# Designing a Minibinder Against a STAS/SEC14 Domain Protein

The target is a STAS/SEC14 domain-containing protein from Cytophagales, possibly a single domain of it.

Target sequence: MNYERTYTTDHGRTYLNIRYNAIDDYLLINWLGYISPQFVMEGSNAIIEAAVACSTGKFLSDKTSVQGTYRKTNVWLEEDWFPRAMDAGLKFGASLLSENIFSQMSSKDLEERVKGGRLTYKNFKSMNDAVNWLKDKKSI

Starting binder, a 77-residue miniprotein: MTKEEKFARQREWADEKKDEIRAFLAKARAAGRKPTKLELFEFYSELLDENEELADALADDYPDAFEVFVRLFVLPN

Co-folded model of the target and the binder:
């Protein structure tokens, strides 16, 4: 199954790409640049849509090109998005950290907020480690 | 748009927002402290979000744009 979607801001800048890796059964999610709270929420909802369309419980959120903070949307992610993601069948999420310290702080805050839930969400510094971790998971 | 052009537009925007910037700094001073770099970064991001076109233009140069903002509009106050 081929699945790829690209999302742009109102001014035409690409901020998100979602692609299904059918070989290893996970969504690859690339976030790009500064992303306002509105587009964080819209992009996060698009991930759930992709998970349902591809019938997968695994995603890799690649934040290496993120240049800002999204910490203020973490409350919404914890309280609204993560419950809906879990209900849609998402079970394992890997997050590949940005080198930007403020983006990293956002990612660490989110990981702590959702720790212990039905969706296992974990930060990684290495793409290889994140992919290997996801490949070991079964998302029936 | 060149990096120089983007930063010139940021300068104009920051001049328009100088009262908001001063108010933010005055709150920290009244509390007997200087804002942390994280607090400044979050304030900058929230203020810039009010100008979606500029925020989008700076999106790929965001760390540098923030450092210029601090140097020109925070440190002198």
């Amino acid at each position: 199954m081929n699945y790829e979607r690209t999302y742009t801001t109102d001014h035409g800048r690409t901020y998100l790409n979602i692609r299904y890796n059918a070989i290893d059964d996970y969504l690859l999610i690339n976030w790009l640049g500064y992303i306002s709270p509105q587009f964080v929420m819209e992009g996060s909802n698009a991930i759930i849509e992709a998970a349902v369309a591809c019938s997968t419980g695994k995603f890799l959120s690649d934040k290496t090109s993120v240049q800002g903070t999204y910490r203020k949307t973490n409350v919404w992610l914890e309280e609204d998005w993560f419950p809906r993601a879990m209900d849609a069948g998402l079970k394992f999420g890997a997050s590949l950290l940005s080198e930007n310290i403020f983006s990293q702080m956002s990612s660490k805050d989110l990981e702590e907020r959702v720790k212990g839930g039905r969706l296992t969400y974990k930060n990684f510094k290495s793409m290889n480690d994140a992919v290997n971790w996801l490949k070991d998971k079964k998302s029936i | 748009m060149t990096k120089e052009e983007k930063f010139a537009r940021q300068r104009e925007w920051a001049d328009e927002k100088k009262d908001e910037i001063r108010a933010f700094l005055a709150k920290a001073r009244a509390a007997g402290r200087k804002p942390t770099k994280l607090e400044l970064f979050e304030f900058y991001s929230e203020l810039l979000d009010e100008n979606e076109e500029l925020a989008d233009a700076l999106a790929d140069d965001y760390p540098d744009a923030f450092e210029v903002f601090v140097r020109l509009f925070v440190l002198p106050n």

Much of the target site consists of loops, which supply T9, H11, R13, Y34, Q67, G68, T69 and N100. Target helices add R71, K72, F102 and M105. Binder helix 2 runs from the F102 region past R71 and K72 to Y34, helix 3 faces H11 and R13, and helix 4 meets Q67.

All structures and outcomes here are computed predictions, not laboratory measurements. Each variant is compared with the parent sequence, meaning the best design up to that point.

## 1. F41I

Binder F41, in helix 2, packs against target G68, T69 and F102. For binding to the target, F41I is predicted to be beneficial, and it enters the parent sequence.

Isoleucine keeps T69 and F102 but gives up G68. Elsewhere, binder S45 now touches target Y34, binder A59 forms a backbone-to-backbone hydrogen bond with Y34, and binder F66 reaches F102 while L38 loses it. The smaller hydrophobic side chain probably lets the helices settle more closely onto the target.

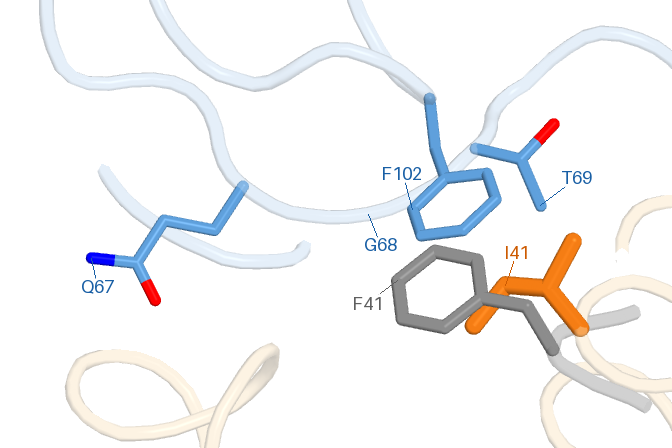
F41I beside target Q67, G68, T69 and F102, with the old side chain gray, the new one orange and target residues blue. The close-ups each come from a single predicted structure, whose polar contacts are dashed; only those that persist from model to model count as bonds in the text.

## 2. Y62V

Binder Y62, in helix 4, lies against target Y34, Q67 and G68 and makes a backbone hydrogen bond to Q67. With Y62V, predicted target engagement is reduced relative to the parent sequence.

Valine still touches Y34 and Q67, but the G68 contact and the hydrogen bond disappear. Binder S45 and A59 lose their hold on Y34, while L48 and A55 move against it. A short, branched side chain seems unable to fill the ring's space, so the neighboring interface shifts.

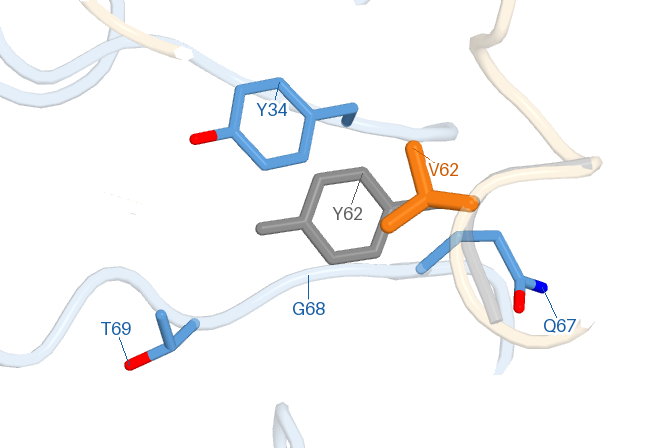
Y62V with target Y34, Q67, G68 and T69.

## 3. E46R

Binder E46, in helix 2, packs against target K72 and forms a salt bridge with it. The E46R variant's predicted binding underperforms the parent sequence.

No reliable bound arrangement emerges, so there are no new contacts to read. The likely cause is electrostatic: a positive side chain now faces a lysine.

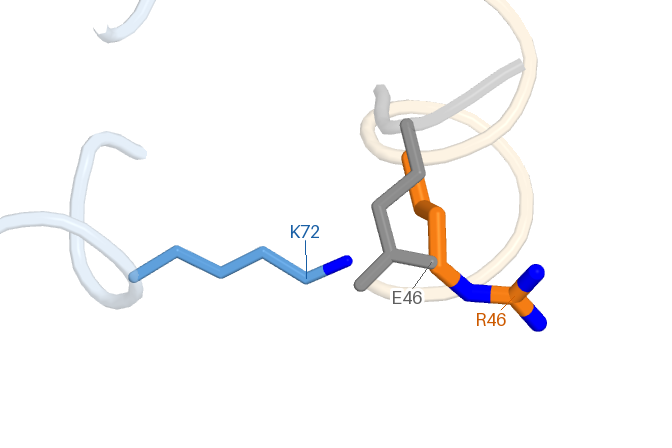
E46R with target K72.

## 4. L38A, E42V and A55F

In binder helix 2, L38 touches target M105 and E42 forms a salt bridge with target R71. Binder A55, in helix 3, only grazes target Y34. In this variant, predicted recognition of the target is far poorer.

The complex cannot be modelled with confidence. Shrinking a hydrophobic contact, removing a charge pair and adding a bulky ring could each do harm, and their effects cannot be separated.

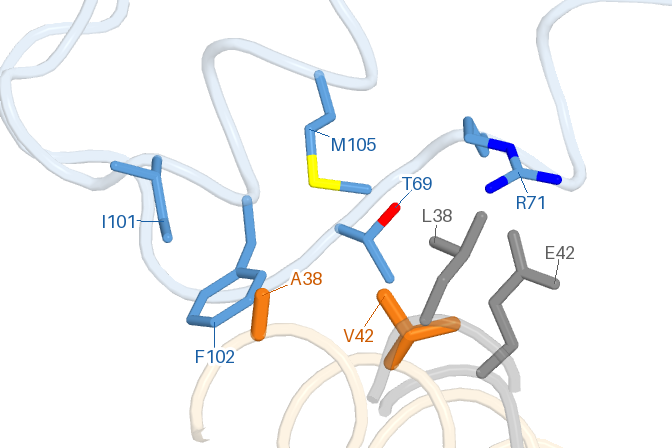
E42V and L38A with target T69, R71, I101, F102 and M105.

## 5. E53A

Binder E53, in helix 3, rests against target H11. E53A is expected to come out level with the parent sequence, which stays unchanged.

Alanine hardly reaches H11. Since trimming the side chain has no evident cost, this contact probably contributes little.

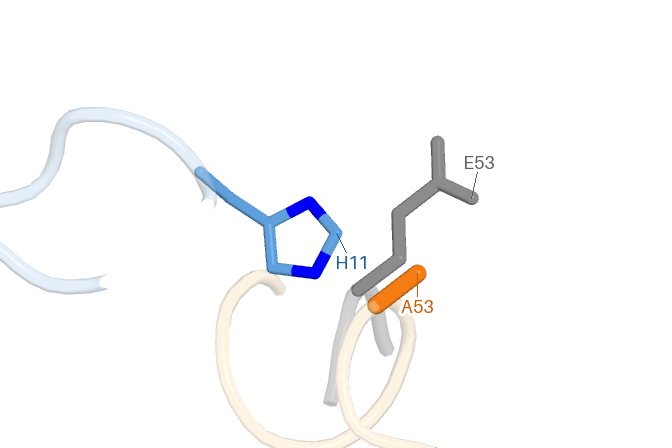
E53A with target H11.

## 6. E52M

Binder E52, in helix 3, sits near target D10, another negative residue. For binding to the target, E52M is predicted to be neutral, and it is not kept.

Methionine removes the like-charge pairing and packs against target S36 and F39. Binder D49 gains a hydrogen bond to S36, and binder Y62 reaches target F102. These apparent gains do not explain the unchanged outcome, a reminder that extra contacts need not make a better design.

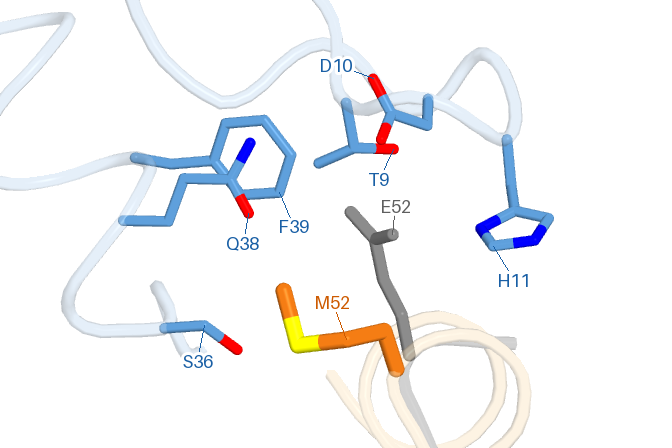
E52M with target T9, D10, H11, S36, Q38 and F39.

## 7. A59G

Binder A59, in helix 3, packs against target R13 and Y34, and its backbone hydrogen-bonds to that of Y34. The predicted effect of A59G is weaker target engagement than in the parent sequence.

The binder's placement becomes uncertain. Glycine removes the methyl group and makes a helix more flexible, and either change could undermine this close backbone pairing.

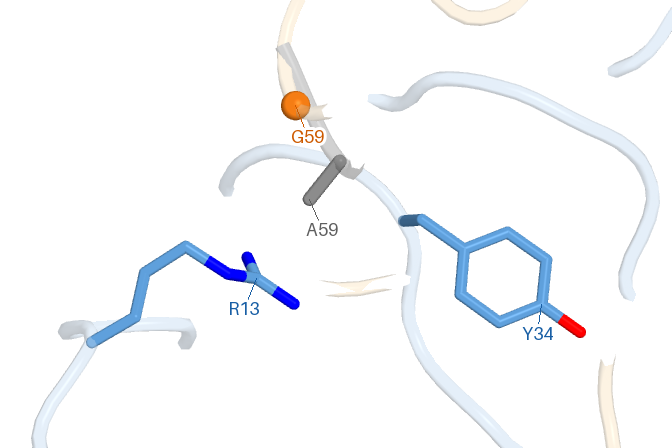
A59G with target R13 and Y34.

## 8. K37R, L38E and A59V

In binder helix 2, K37 touches target F102 and L38 touches target M105. Binder A59 sits against target R13 and Y34. This variant's predicted binding falls far below that of the parent sequence.

No dependable complex is obtained. Glutamate brings a charge to a hydrophobic patch, and branched valine may crowd the backbone near Y34. K37R is chemically milder, but none of the substitutions can be blamed individually.

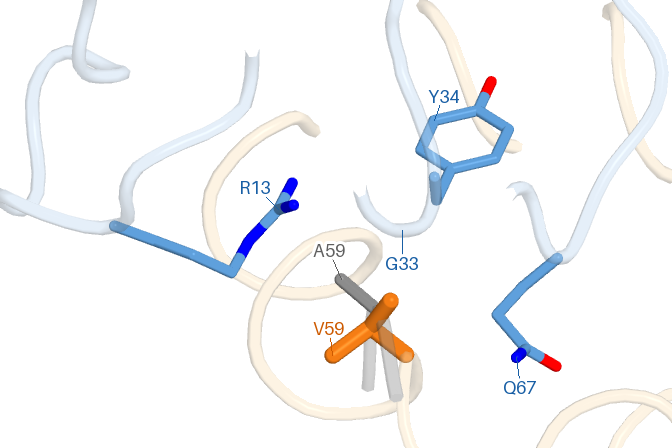
A59V with target R13, G33, Y34 and Q67.

## 9. Y62F

Binder Y62 has its ring against target Y34, Q67 and G68. In the Y62F variant, predicted recognition of the target is better, and F62 joins the parent sequence.

Phenylalanine preserves that packing and the backbone hydrogen bond to Q67, while binder F66 loses contact with target F102. The contacts do not explain the gain. Read alongside Y62V, the result suggests that the ring is useful and the hydroxyl dispensable, perhaps because burying it costs hydration.

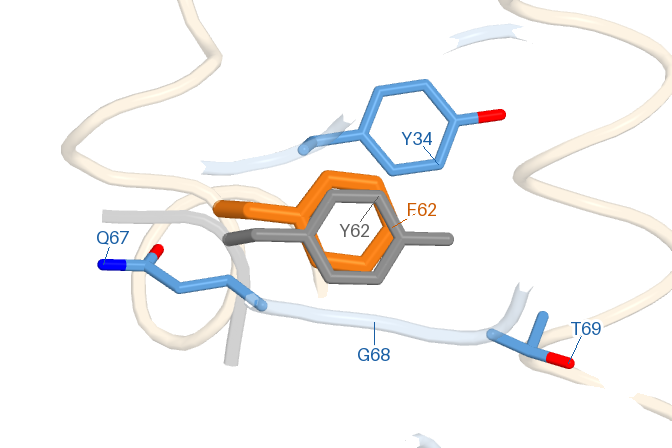
Y62F with target Y34, Q67, G68 and T69.

## 10. P63M

Binder P63, in helix 4, touches only target Q67. P63M is predicted to come out far ahead of the parent sequence, and it is carried forward.

Residue 63 now makes a backbone hydrogen bond to Q67, and its side chain extends to target N100 and F102. Proline has no backbone NH to donate, so replacing it plausibly helps twice, by supplying a donor and by allowing a longer reach.

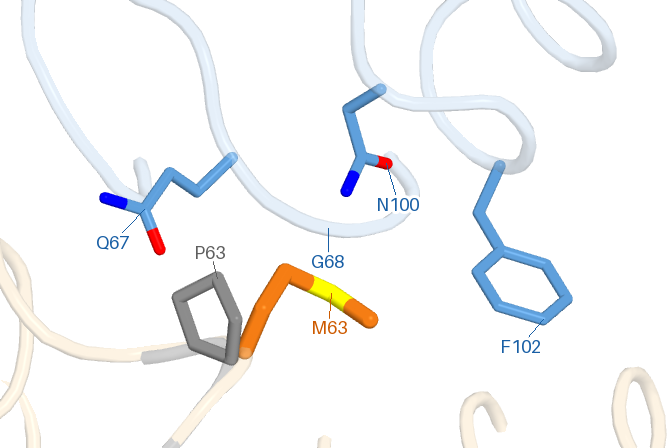
P63M with target Q67, G68, N100 and F102.

## 11. E53R

Binder E53 still lies against target H11. For binding to the target, E53R is predicted to be neutral, so the parent sequence keeps glutamate.

Arginine packs on H11 too. With negative, positive and small side chains faring alike, this position appears to be permissive.

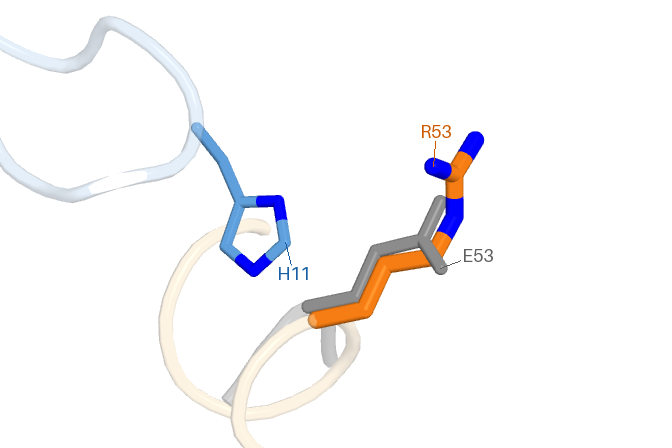
E53R with target H11.

## 12. L38M

Binder L38, in helix 2, contacts target M105. With L38M, predicted target engagement is comparable to that of the parent sequence, and leucine stays.

Methionine touches both M105 and target F102. The two hydrophobic side chains are similar in size and seem to serve this patch equally well.

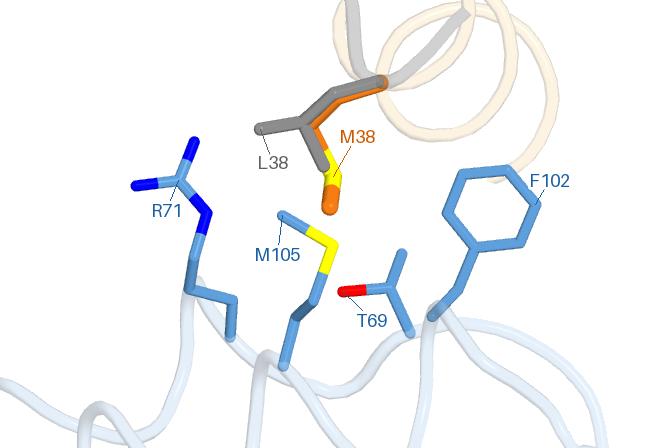
L38M with target T69, R71, F102 and M105.

## 13. M63R

Binder M63 packs against target N100 and F102 and hydrogen-bonds through its backbone to target Q67. The M63R variant's predicted binding underperforms the parent sequence.

The backbone bond survives, but both side-chain contacts vanish. Length alone is apparently insufficient, and the charged tip of arginine may prefer solvent to this surface.

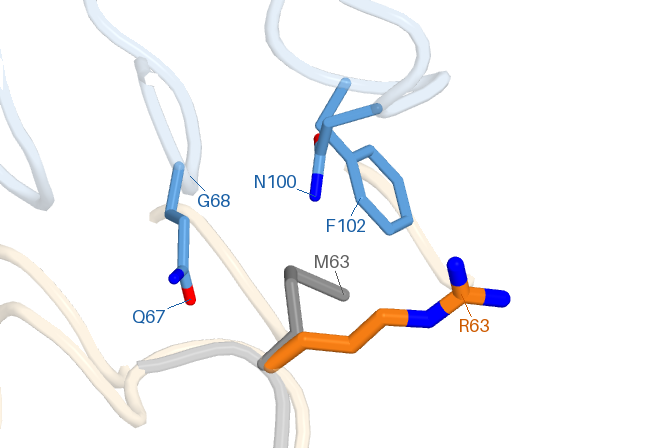
M63R with target Q67, G68, N100 and F102.

## 14. A59L

Binder A59 fits against target R13 and Y34, bonded to the Y34 backbone. In the A59L variant, predicted recognition of the target is far poorer.

Leucine keeps R13 but loses both the packing and the hydrogen bond with Y34. Its bulk probably pushes the backbones apart. Since glycine also fares worse, the space seems suited to about one methyl group.

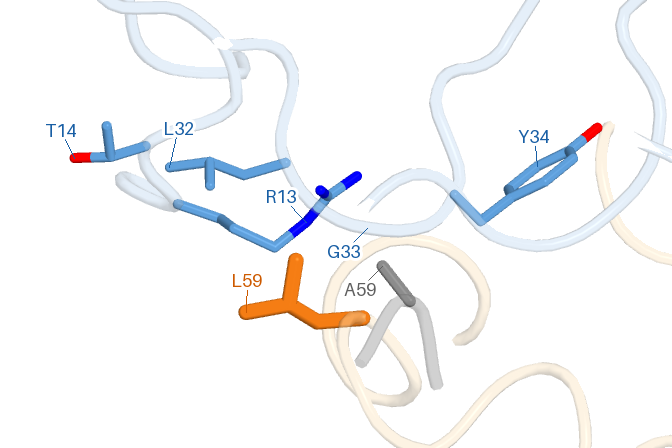
A59L with target R13, T14, L32, G33 and Y34.

## 15. E46D, D56E and F62H

Binder E46 pairs with target K72. Binder D56, in helix 3, packs on target T9, H11 and R13, with a hydrogen bond to T9 and a salt bridge to R13. Binder F62 rests against target Y34, Q67 and G68. Together, these substitutions are expected to come out behind the parent sequence.

D46 keeps the salt bridge but loses its packing, E56 retains its predecessor's contacts, and H62 loses G68. Elsewhere, binder E53 leaves H11 and binder A59 stops packing on Y34, while binder L38 and F66 gain target R71 and F102, respectively. Preserving charge and a ring may not preserve fit, though no single substitution is shown to be responsible.

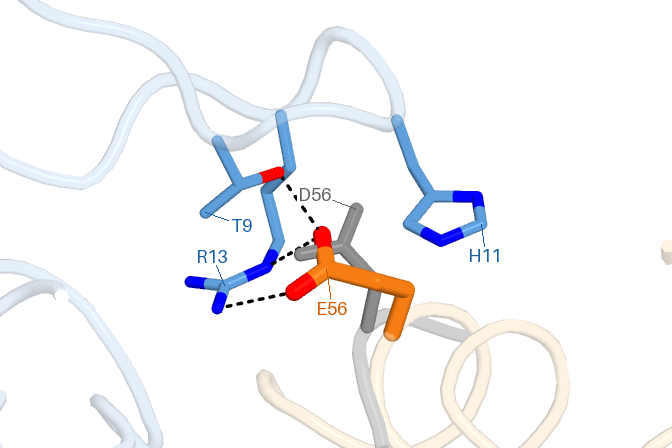
D56E with target T9, H11 and R13.

## 16. M63Q

Binder M63 spans target N100 and F102, with its backbone bonded to target Q67. For binding to the target, M63Q is predicted to be neutral, and methionine is retained.

Glutamine keeps the backbone bond and trades the packing for a hydrogen bond to N100. Compared with arginine, this suggests that an uncharged side chain can engage N100 by either polar or nonpolar means.

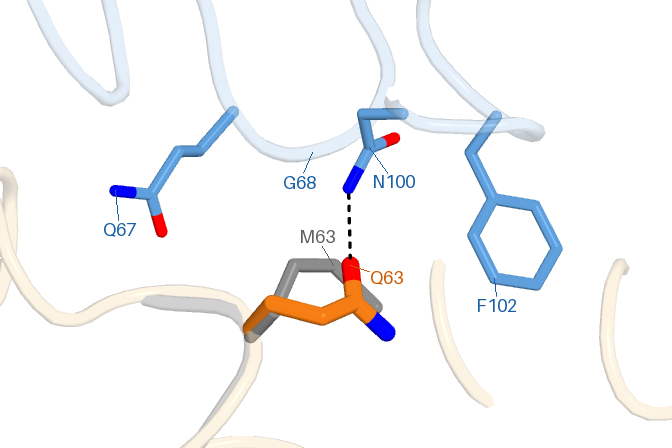
M63Q with target Q67, G68, N100 and F102.

## 17. E42D, E52S and A55T

Binder E42 forms a salt bridge with target R71 and touches target K72. In binder helix 3, E52 is near the like-charged target D10, and A55 makes no consistent contact. Their replacement improves predicted target engagement over the parent sequence, and all three substitutions are kept.

D42 holds the R71 salt bridge without touching K72, S52 hydrogen-bonds to target H11, and T55 packs on target Y34. Small side chains may suit this face, but the credit belongs to the set. Relieving repulsion from D10 is unlikely to be the whole explanation, because E52M also does so without a predicted gain.

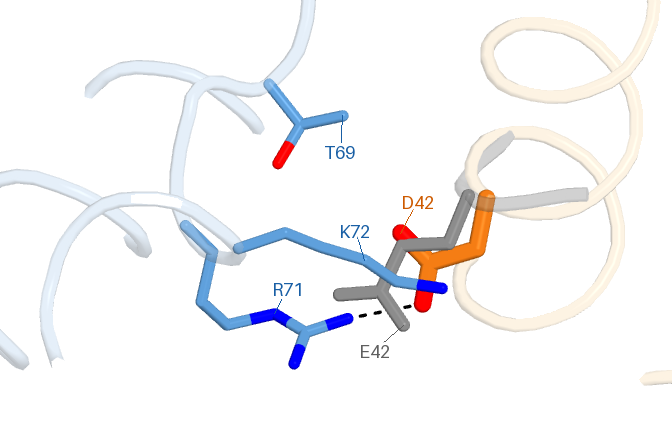
E42D with target T69, R71 and K72.

## The resulting design

Variant 17 is the best overall, carrying F41I, E42D, E52S, A55T, Y62F and P63M. Its predicted binding is far better than that of the starting design, and its interface is modelled with confidence.

Final sequence: MTKEEKFARQREWADEKKDEIRAFLAKARAAGRKPTKLELIDFYSELLDENSELTDALADDFMDAFEVFVRLFVLPN

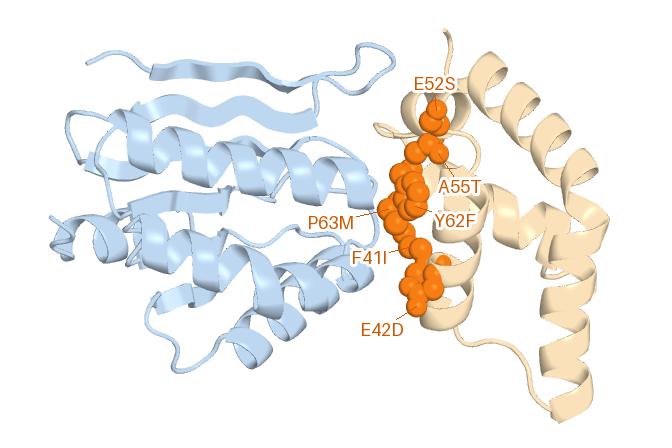
The final complex, with the target pale blue, the binder pale orange and side chains that differ from the start as orange spheres.

## What this target wants from a binder

The predictions favor a close fit around target Y34 and Q67. Binder position 59 does best with alanine, whose backbone pairs with Y34, and position 62 with phenylalanine. Position 63 benefits from a backbone donor and an uncharged side chain that reaches target N100, such as methionine or glutamine.

Near target F102 and M105, they favor hydrophobic residues: isoleucine at binder position 41, and leucine or methionine at 38. The best design also sets binder acids against target bases, with D42 facing R71, E46 facing K72 and D56 facing R13, although only position 46 is probed on its own. Binder S52 and T55 are supported only together with D42, and position 53 is tolerant.

The predictions argue against glycine or bulk at binder position 59, a short side chain such as valine at 62, proline or arginine at 63, and a positive charge at 46.